The target was a bacterial mycobilin-producing heme oxygenase.

Target sequence: MIVVHTRLPIKEEFQEQFLKHLQKRSHDELSAMEGFEGISILKPLTVPHMLPNNTFVIETKWKDLESFLGYTRSEAFKKSHENLPPQEWFAGAASVEVFEA

Starting antibody Fv, numbered sequentially along each chain: VH: DVQLQESGPSLVKPSQTLSLTCSVTGDSVTRGTWSWIRKFPGNRLEYMGFVNDFGLKYYNPSLKSRISITRDTSKNQYYLDLNSVTTEDTATYYCANNFLDYWGQGTLVTVSA VL: DIVLTQSPATLSVTPGNSVSLSCRASQSVKKDLHWYQQKSHESPRLLIKYASELESGIPSRFSGSGSGTDFTLSINSVETEDFGMYFCQQAKYLPDTFGGGTKLEIK

A model of the two together, with the target as the first chain:
């Protein structure tokens, strides 16, 4: 199983709006992708005595790496990336990490 | 509109590395997926692989570990390296975008002693 | 790998007549099947995407149909500019694969 983390650093003043943006998105096209196994949204939490955390993580789970790579070429992927929030909401560059589980 | 242009040598000797450049205009190689395809004599097309906007790569298993696809975002270019070539690698090489609706002009590479 | 079998290998036609080209997949690719034209010394040109969607700028005499494993490209009233090679391509499973092509030539 492949786990993909899309890391999205969001400025504090926009985090509530961003969360609502993520919660309103349909995942129907993603759920229909070959090898898709699940999605979770992880909201940053600032814990006392730890470094501040401003990064949302969209976690997706896939049968194998080829399933995820196939998704990145799909119309579903293109469509989901056409409705990005304003650039000014971001506190840094988005990044992607891929894990084996 | 997007335009792609292949460049590189037209003749490569067996056992050498074939290195090609795709220059992209009208879009950024940092966005989307960028592919290499080749056409053998006799009209057989083979999808070789891609690099995507995350820097993740896919290579056709038929090429084993001989293939490498990389990009240089400052030059808006991406590259094909095919190691240990044989005469069987003689083909016209194309670069193309994700949905294969924009193709380069193609460059014929001959592998000969 | 998904094998795409195109038939016929060569199709001779008089301009003005209509033709159909076949592509069969070794397993279902649903609608993720695309058609290209390639003339001598040119790059492939996308004609039809997702089995039946006509690409922008392609003449309406071209049409596509099918789903799963059996697909057809139709050309109504063939024009002299239509002669050349036609390829199908599936993109549902990596690696993408192409058919062996159908050559459309003047009778």
């Amino acid at each position: 199983m492949i786990v993909v983390h899309t890391r999205l650093p969001i400025k504090e003043e926009f985090q509530e709006q961003f969360l609502k943006h993520l919660q309103k998105r349909s995942h129907d096209e993603l759920s229909a992708m070959e090898g898709f196994e699940g999605i979770s949204i992880l909201k940053p939490l600032t814990v006392p005595h730890m470094l501040p955390n401003n990064t949302f993580v969209i976690e997706t789970k896939w049968k194998d790496l080829e399933s995820f790579l196939g998704y990145t070429r799909s119309e579903a992927f293109k469509k989901s990336h056409e409705n990005l929030p304003p650039q000014e909401w971001f506190a840094g560059a988005a990044s992607v990490e891929v894990f084996e589980a | 509109d997007v335009q792609l242009q292949e460049s590189g040598p037209s003749l490569v000797k067996p056992s050498q590395t074939l290195s090609l450049t795709c220059s992209v205009t009208g879009d950024s190689v940092t966005r989307g997926t960028w592919s290499w395809i080749r056409k053998f004599p006799g009209n057989r097309l083979e999808y070789m692989g891609f690099v995507n906007d995350f820097g993740l790569k896919y290579y056709n298993p038929s090429l084993k570990s001989r293939i490498s696809i990389t990009r240089d975002t400052s030059k808006n270019q991406y590259y094909l390296d095919l190691n240990s070539v044989t005469t069987e690698d003689t083909a016209t090489y194309y670069c193309a975008n994700n949905f294969l609706d924009y193709w380069g002009q193609g460059t014929l590479v001959t592998v000969s002693a | 790998d998904i094998v795409l079998t195109q038939s016929p290998a060569t199709l001779s036609v008089t301009p003005g007549n209509s033709v159909s080209l076949s592509c069969r997949a070794s397993q279902s690719v649903k609608k993720d099947l695309h058609w290209y034209q390639q003339k001598s010394h040119e790059s492939p040109r996308l004609l039809i995407k997702y089995a039946s969607e006509l690409e922008s700028g392609i003449p309406s005499r071209f049409s596509g149909s099918g789903s799963g494993t059996d697909f057809t490209l139709s050309i109504n009233s063939v024009e002299t500019e239509d002669f050349g090679m036609y390829f199908c391509q599936q993109a549902k499973y990596l690696p993408d694969t192409f058919g062996g092509g159908t050559k459309l030539e003047i009778k």

All structures were predicted, and every statement about binding rests on a computed assessment of the modelled interface rather than on measurement.

The first candidate carried heavy Leu56→Lys, replacing a CDR-H2 side chain that lay against target Phe68, Leu69 and Val98. The substitution was predicted to destabilize the complex severely, and the starting design remained the incumbent. The candidate could not be placed reliably on the target. Burying a charged amine among these nonpolar residues was probably costly.

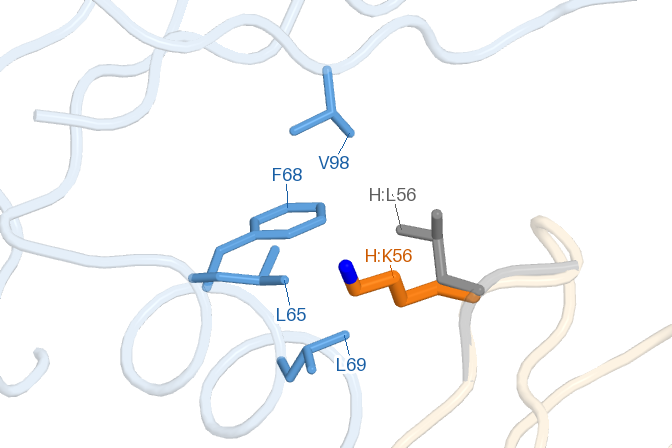
Heavy Leu56→Lys, overlaid on the earlier design's pose near target Leu65, Phe68, Leu69 and Val98, with the old side chain gray, the new one orange and target residues blue. Dashes in these pictures mark polar contacts in a single prediction; the text goes by what most predictions agree on, which may be fewer bonds.

The second candidate combined heavy Phe54→Tyr, light Glu55→Met and light Tyr93→Lys. Heavy Phe54 had contacted target Phe68, Thr72, Phe77 and Val96, light Tyr93 had rested against target Glu34, and light Glu55 had no consistent partner. Predicted affinity increased, and this candidate became the incumbent. Tyr54 retained the ring's contacts, while neither new light residue engaged the target steadily. However, light Lys92 formed a salt bridge with target Glu34, heavy Asn52 gained packing against target Thr72, and heavy Leu56 lost target Phe68. Removing Tyr93 may have opened Glu34 to the neighboring lysine, although no substitution could be credited individually.

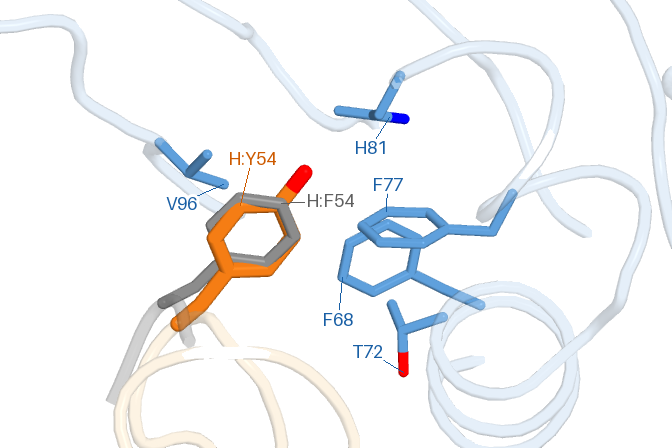
Heavy Phe54→Tyr with target Phe68, Thr72, Phe77, His81 and Val96.

Heavy Asn98→Tyr, heavy Phe99→Leu and light Leu94→Tyr were then introduced together. In CDR-H3, Asn98 had lain against target Arg73 and hydrogen-bonded to its backbone, while Phe99 covered target Ser74, Glu75 and Lys78. Light Leu94 had contacted target Leu69 and Arg73. The candidate was predicted to bind far worse and was discarded. No dependable binding mode emerged, possibly because the two bulky tyrosines crowded the space around Arg73.

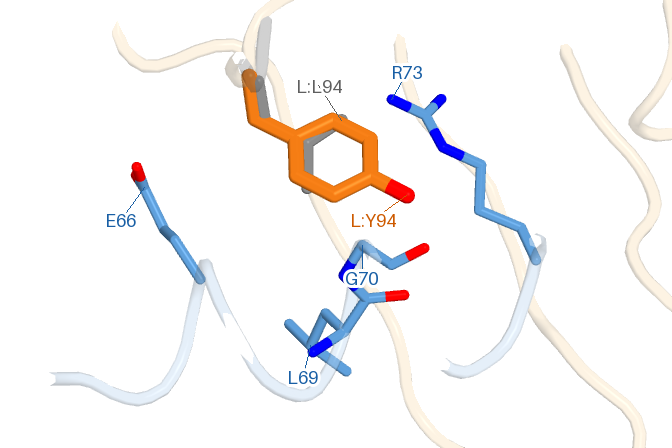
Light Leu94→Tyr, overlaid on the earlier design's pose, with target Glu66, Leu69, Gly70 and Arg73.

The fourth candidate contained heavy Lys57→Asp, heavy Asn98→Glu and light Ala91→Trp. Lys57 had only grazed target Leu69, whereas Asn98 and the backbone of Ala91 both hydrogen-bonded to target Arg73. Predicted binding was greatly reduced, so the incumbent stood. The model gave no trustworthy arrangement of the complex. Although glutamate can pair with arginine, the larger residues at heavy 98 and light 91 may not have fitted around it; the individual effects were unresolved.

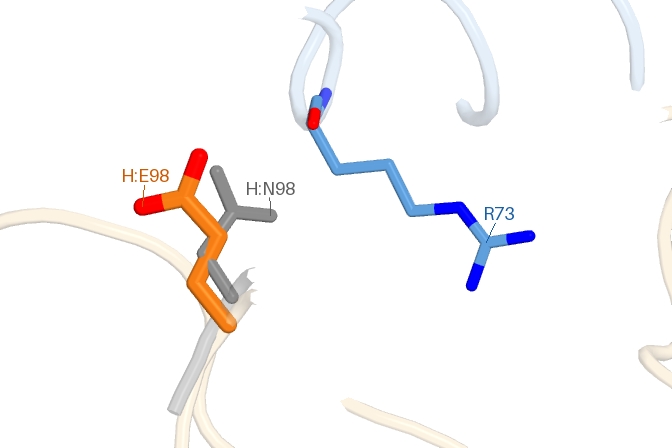
Heavy Asn98→Glu with target Arg73.

Light Lys92→Arg was tested alone, at the CDR-L3 position that formed the salt bridge with target Glu34. It was predicted to improve binding and was carried forward. Arg92 preserved the salt bridge, packed against Glu34 and added a hydrogen bond to the backbone of target Ala32. The broad guanidinium group, with more hydrogen-bond donors than lysine's amine, probably allowed it to engage the carboxylate and the backbone of this segment at once.

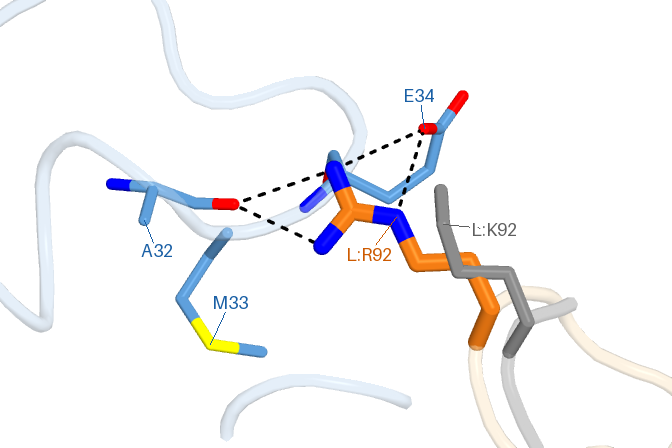
Light Lys92→Arg with target Ala32, Met33 and Glu34.

The next candidate brought together heavy Tyr54→Arg, heavy Asn98→Gln and light Lys30→Val. Tyr54 had occupied the patch formed by target Phe68, Thr72, Phe77 and Val96, Asn98 had held target Arg73, and Lys30 had brushed target Ala32. Predicted affinity decreased sharply, and none of the substitutions was kept. Gln98 reproduced the asparagine's contacts and Val30 had no steady partner, but Arg54 exchanged all the ring's packing for a hydrogen bond to target His81. Heavy Asn52 and Asp53 also lost packing against target Thr72 and Phe77, respectively, although heavy Leu56 regained target Phe68. Removal of the aromatic ring from a largely nonpolar patch was the most plausible cause, but was not isolated.

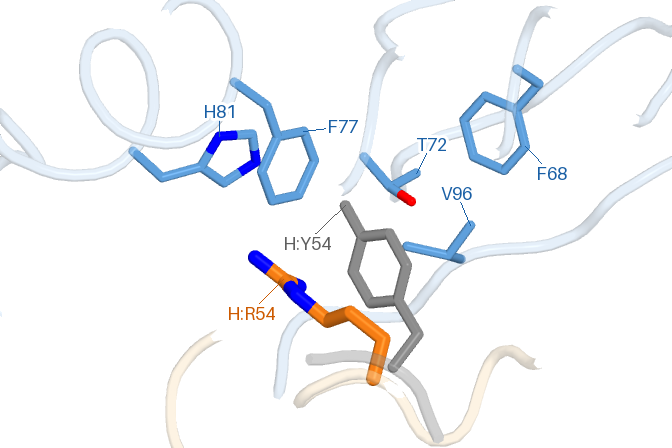
Heavy Tyr54→Arg with target Phe68, Thr72, Phe77, His81 and Val96.

Light Arg92→Ile replaced the side chain that engaged target Glu34 and the backbone of target Ala32. This single substitution was predicted to impair binding strongly and was rejected. Ile92 made only marginal contact with Glu34, and the heavy-chain contacts shifted as in the preceding candidate. Isoleucine's side chain can form neither a salt bridge nor a hydrogen bond. Together with the lysine result, this suggested that the position benefited from a long, positively charged donor.

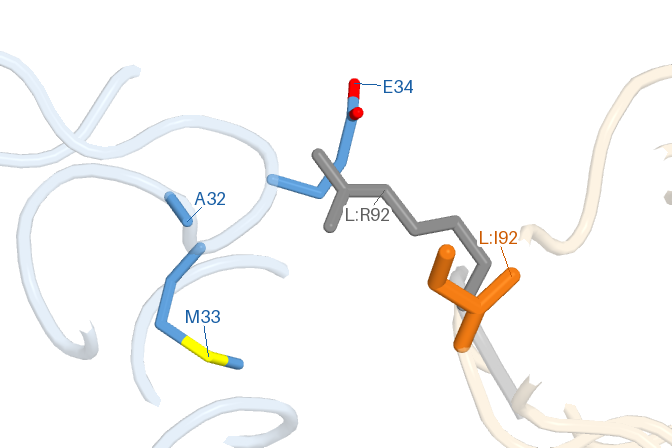
Light Arg92→Ile with target Ala32, Met33 and Glu34.

In the eighth candidate, heavy Thr33→Ala shortened a CDR-H1 residue that had lain against target Arg73. The substitution was predicted to stabilize the complex, giving a new incumbent. Ala33 retained only slight contact with Arg73, and heavy Asn52 lost its packing against target Thr72. The contacts therefore did not explain the gain, though a smaller side chain may have left the arginine more room.

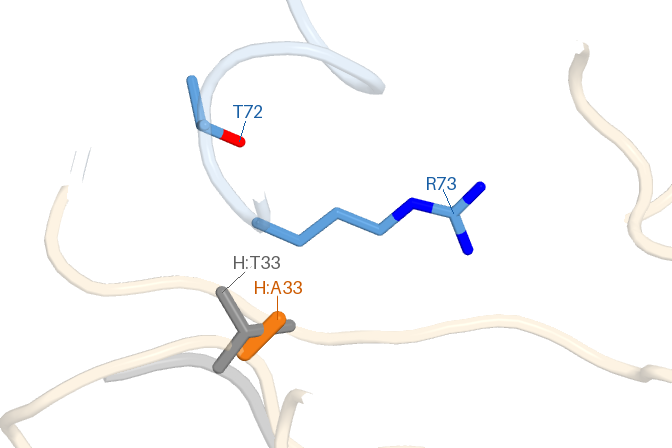
Heavy Thr33→Ala with target Thr72 and Arg73.

Heavy Tyr58→His, heavy Phe99→Trp and light Asp96→Ser followed. Tyr58 had contacted target Glu66 and Leu69, Phe99 had covered target Ser74, Glu75 and Lys78, and Asp96 had formed a salt bridge with target Arg73. Predicted binding was much reduced, and the incumbent was retained. Several contacts were nevertheless added: His58 hydrogen-bonded to Glu66, Trp99 reached Arg73, and light Lys49 paired with Glu75. Light Leu94 and heavy Asn52 also gained packing. Ser96, however, scarcely reached Arg73. Leaving this enclosed arginine without its counter-charge probably outweighed the additions, although the other substitutions may have contributed.

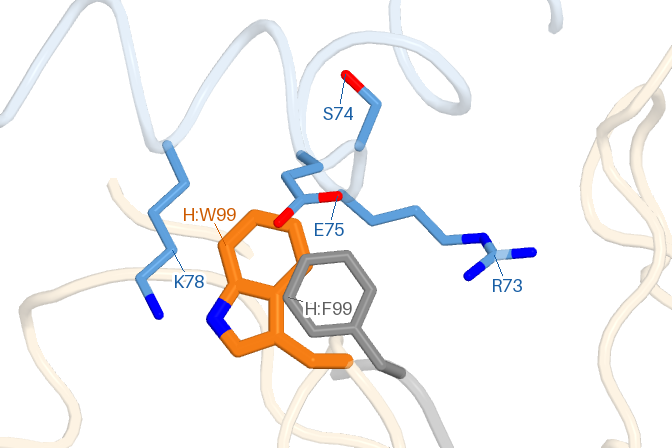
Heavy Phe99→Trp with target Arg73, Ser74, Glu75 and Lys78.

The tenth candidate carried heavy Ala33→Val, Phe50→Leu and Leu56→Glu. Ala33 had lightly touched target Arg73, Phe50 had spanned target Leu69 and Arg73, and Leu56 had contacted Leu69. The combination was predicted to destabilize the complex greatly and was dropped. Its position on the target was too uncertain to assign contacts. Glu56, like the earlier lysine, would have brought a charge to a nonpolar surface. Restoring a branched residue at 33 and removing the ring at 50 could also have disturbed the fit around Arg73.

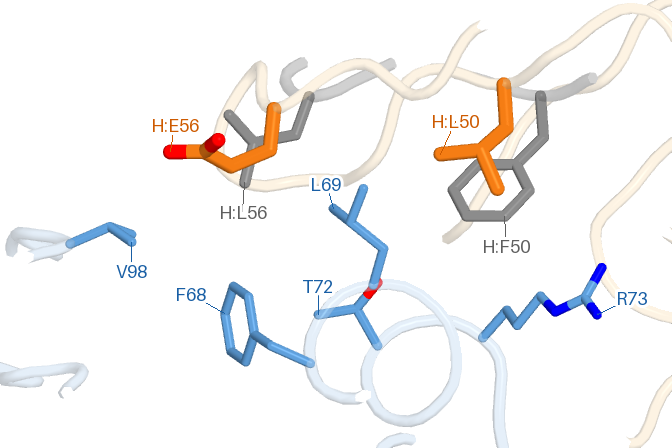
Heavy Leu56→Glu and Phe50→Leu with target Phe68, Leu69, Thr72, Arg73 and Val98.

Another candidate combined heavy Asp53→Ser, heavy Tyr58→Phe and light Lys31→Thr. Asp53 had rested against target Phe77 and Tyr58 against target Glu66 and Leu69, while Lys31 had no persistent contact. It was predicted to bind better and replaced the incumbent. Phe58 kept the tyrosine's contacts, Ser53 only skimmed Phe77, and Thr31 remained unengaged. No new interaction accounted for the gain. Removing a carboxylate beside Phe77 and a hydroxyl near Leu69 may have lowered the cost of excluding water, but the contributions could not be separated.

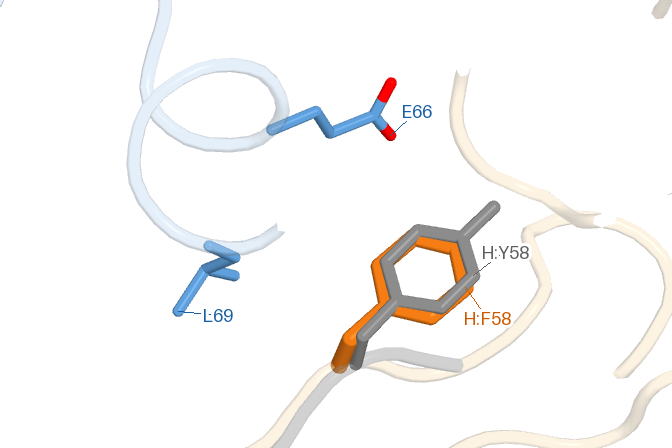
Heavy Tyr58→Phe with target Glu66 and Leu69.

Light Ala91→Ser altered a residue whose backbone hydrogen-bonded to target Arg73. Predicted binding was essentially unchanged, and alanine was retained. Ser91 kept the bond, as expected for a main-chain interaction and a side chain that stayed small. Elsewhere, light Tyr50 gained a hydrogen bond to target Glu75, while light Lys93 approached the like-charged target Lys63; these effects may have offset each other.

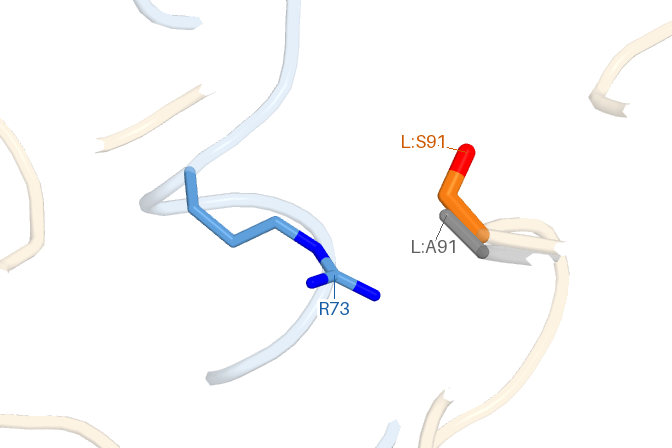
Light Ala91→Ser with target Arg73.

Heavy Phe99→Ser, light Glu53→Thr and light Ala91→Asp made up the thirteenth candidate. Phe99 had contacted target Ser74, Glu75 and Lys78, Ala91 had bonded through its backbone to target Arg73, and Glu53 had no regular partner. Predicted affinity decreased, leaving the incumbent in place. Ser99 made only faint contact with Glu75, which light Tyr50 also ceased to pack against. Asp91 kept the backbone bond, Thr53 stayed unengaged, and heavy Ala33 gained packing against Arg73. Either the reduced coverage of Glu75 or an extra carboxylate near light Asp96 could have contributed to the loss.

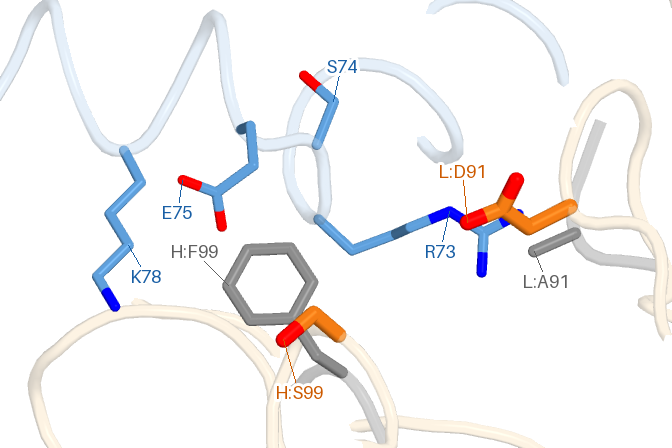
Heavy Phe99→Ser and light Ala91→Asp with target Arg73, Ser74, Glu75 and Lys78.

Heavy Lys57→Thr was examined alone, at a position that only grazed target Leu69. Predicted affinity stayed about level, and the substitution was not adopted. Thr57 made the same marginal contact, suggesting that this side chain contributed little to the interface.

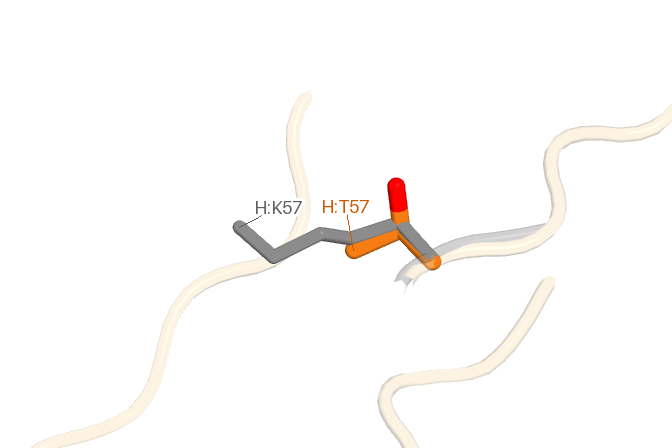
Heavy Lys57→Thr, with no target residue close enough to be drawn.

Heavy Lys57→Thr was also combined with heavy Asn98→Ser and Phe99→Gly. Lys57 had been peripheral, Asn98 had hydrogen-bonded to the backbone of target Arg73, and Phe99 had covered target Ser74, Glu75 and Lys78. This candidate was predicted to bind about as well as the incumbent and did not displace it. Thr57 remained peripheral, Ser98 contacted Arg73 without the hydrogen bond, Gly99 had no steady contact, and heavy Ala33 gained packing against Arg73. The contacts did not explain this tolerance. The ring at 99 appeared dispensable in this setting, so its removal could not be assumed to explain the loss seen with Ser99.

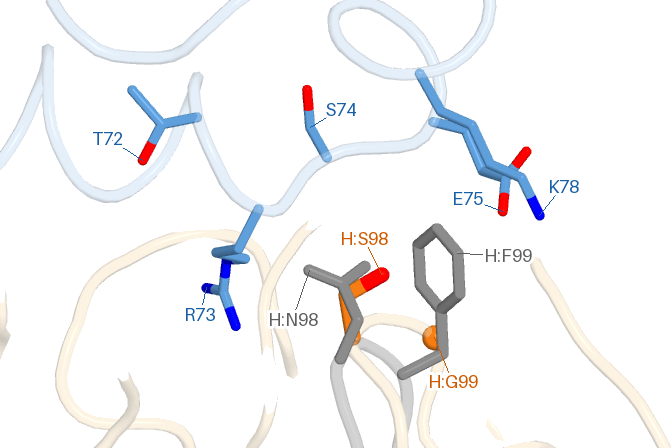
Heavy Phe99→Gly and Asn98→Ser with target Thr72, Arg73, Ser74, Glu75 and Lys78.

The best design overall was the eleventh candidate, which had a confidently modelled interface and was predicted to bind far better than the starting Fv. It carried heavy Thr33→Ala, Asp53→Ser, Phe54→Tyr and Tyr58→Phe, with light Lys31→Thr, Glu55→Met, Lys92→Arg and Tyr93→Lys.

Final sequence: VH: DVQLQESGPSLVKPSQTLSLTCSVTGDSVTRGAWSWIRKFPGNRLEYMGFVNSYGLKFYNPSLKSRISITRDTSKNQYYLDLNSVTTEDTATYYCANNFLDYWGQGTLVTVSA VL: DIVLTQSPATLSVTPGNSVSLSCRASQSVKTDLHWYQQKSHESPRLLIKYASELMSGIPSRFSGSGSGTDFTLSINSVETEDFGMYFCQQARKLPDTFGGGTKLEIK

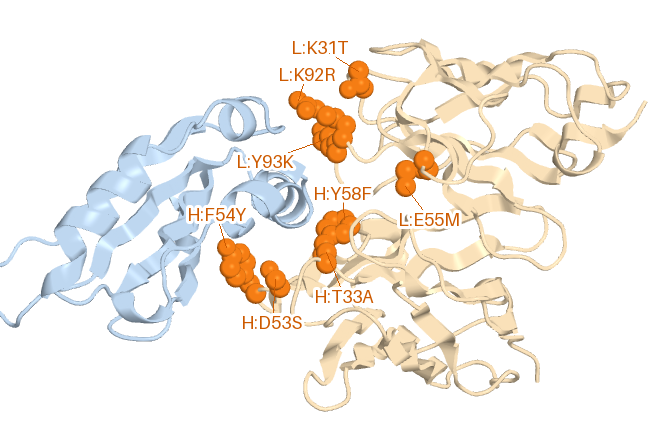
The whole final complex, with the target pale blue, the binder pale orange and side chains that differ from the start shown as orange spheres.

Overall, the predictions favored a binder that enclosed target Arg73, with a carboxylate at light 96, a backbone hydrogen bond from a small residue at light 91, and packing from heavy Phe50 and light Leu94. Alanine was preferred to threonine at heavy 33, and asparagine or serine was accommodated at heavy 98. On the neighboring, largely nonpolar target surface, the predictions favored an aromatic ring at heavy 54 against Phe68, Phe77 and Val96, and hydrophobic residues at heavy 56 and 58 against Leu69, with heavy Asn52 hydrogen-bonding to Thr72. Target Glu34 and the Ala32 backbone were best served by arginine at light 92. Heavy 57 tolerated threonine, and heavy 99 did not always need a ring. The clearest changes to avoid were a charge at heavy 56 and a nonpolar replacement at light 92. Evidence from combined substitutions also argued against bulky additions around Arg73, loss of its salt bridge and removal of the ring at heavy 54.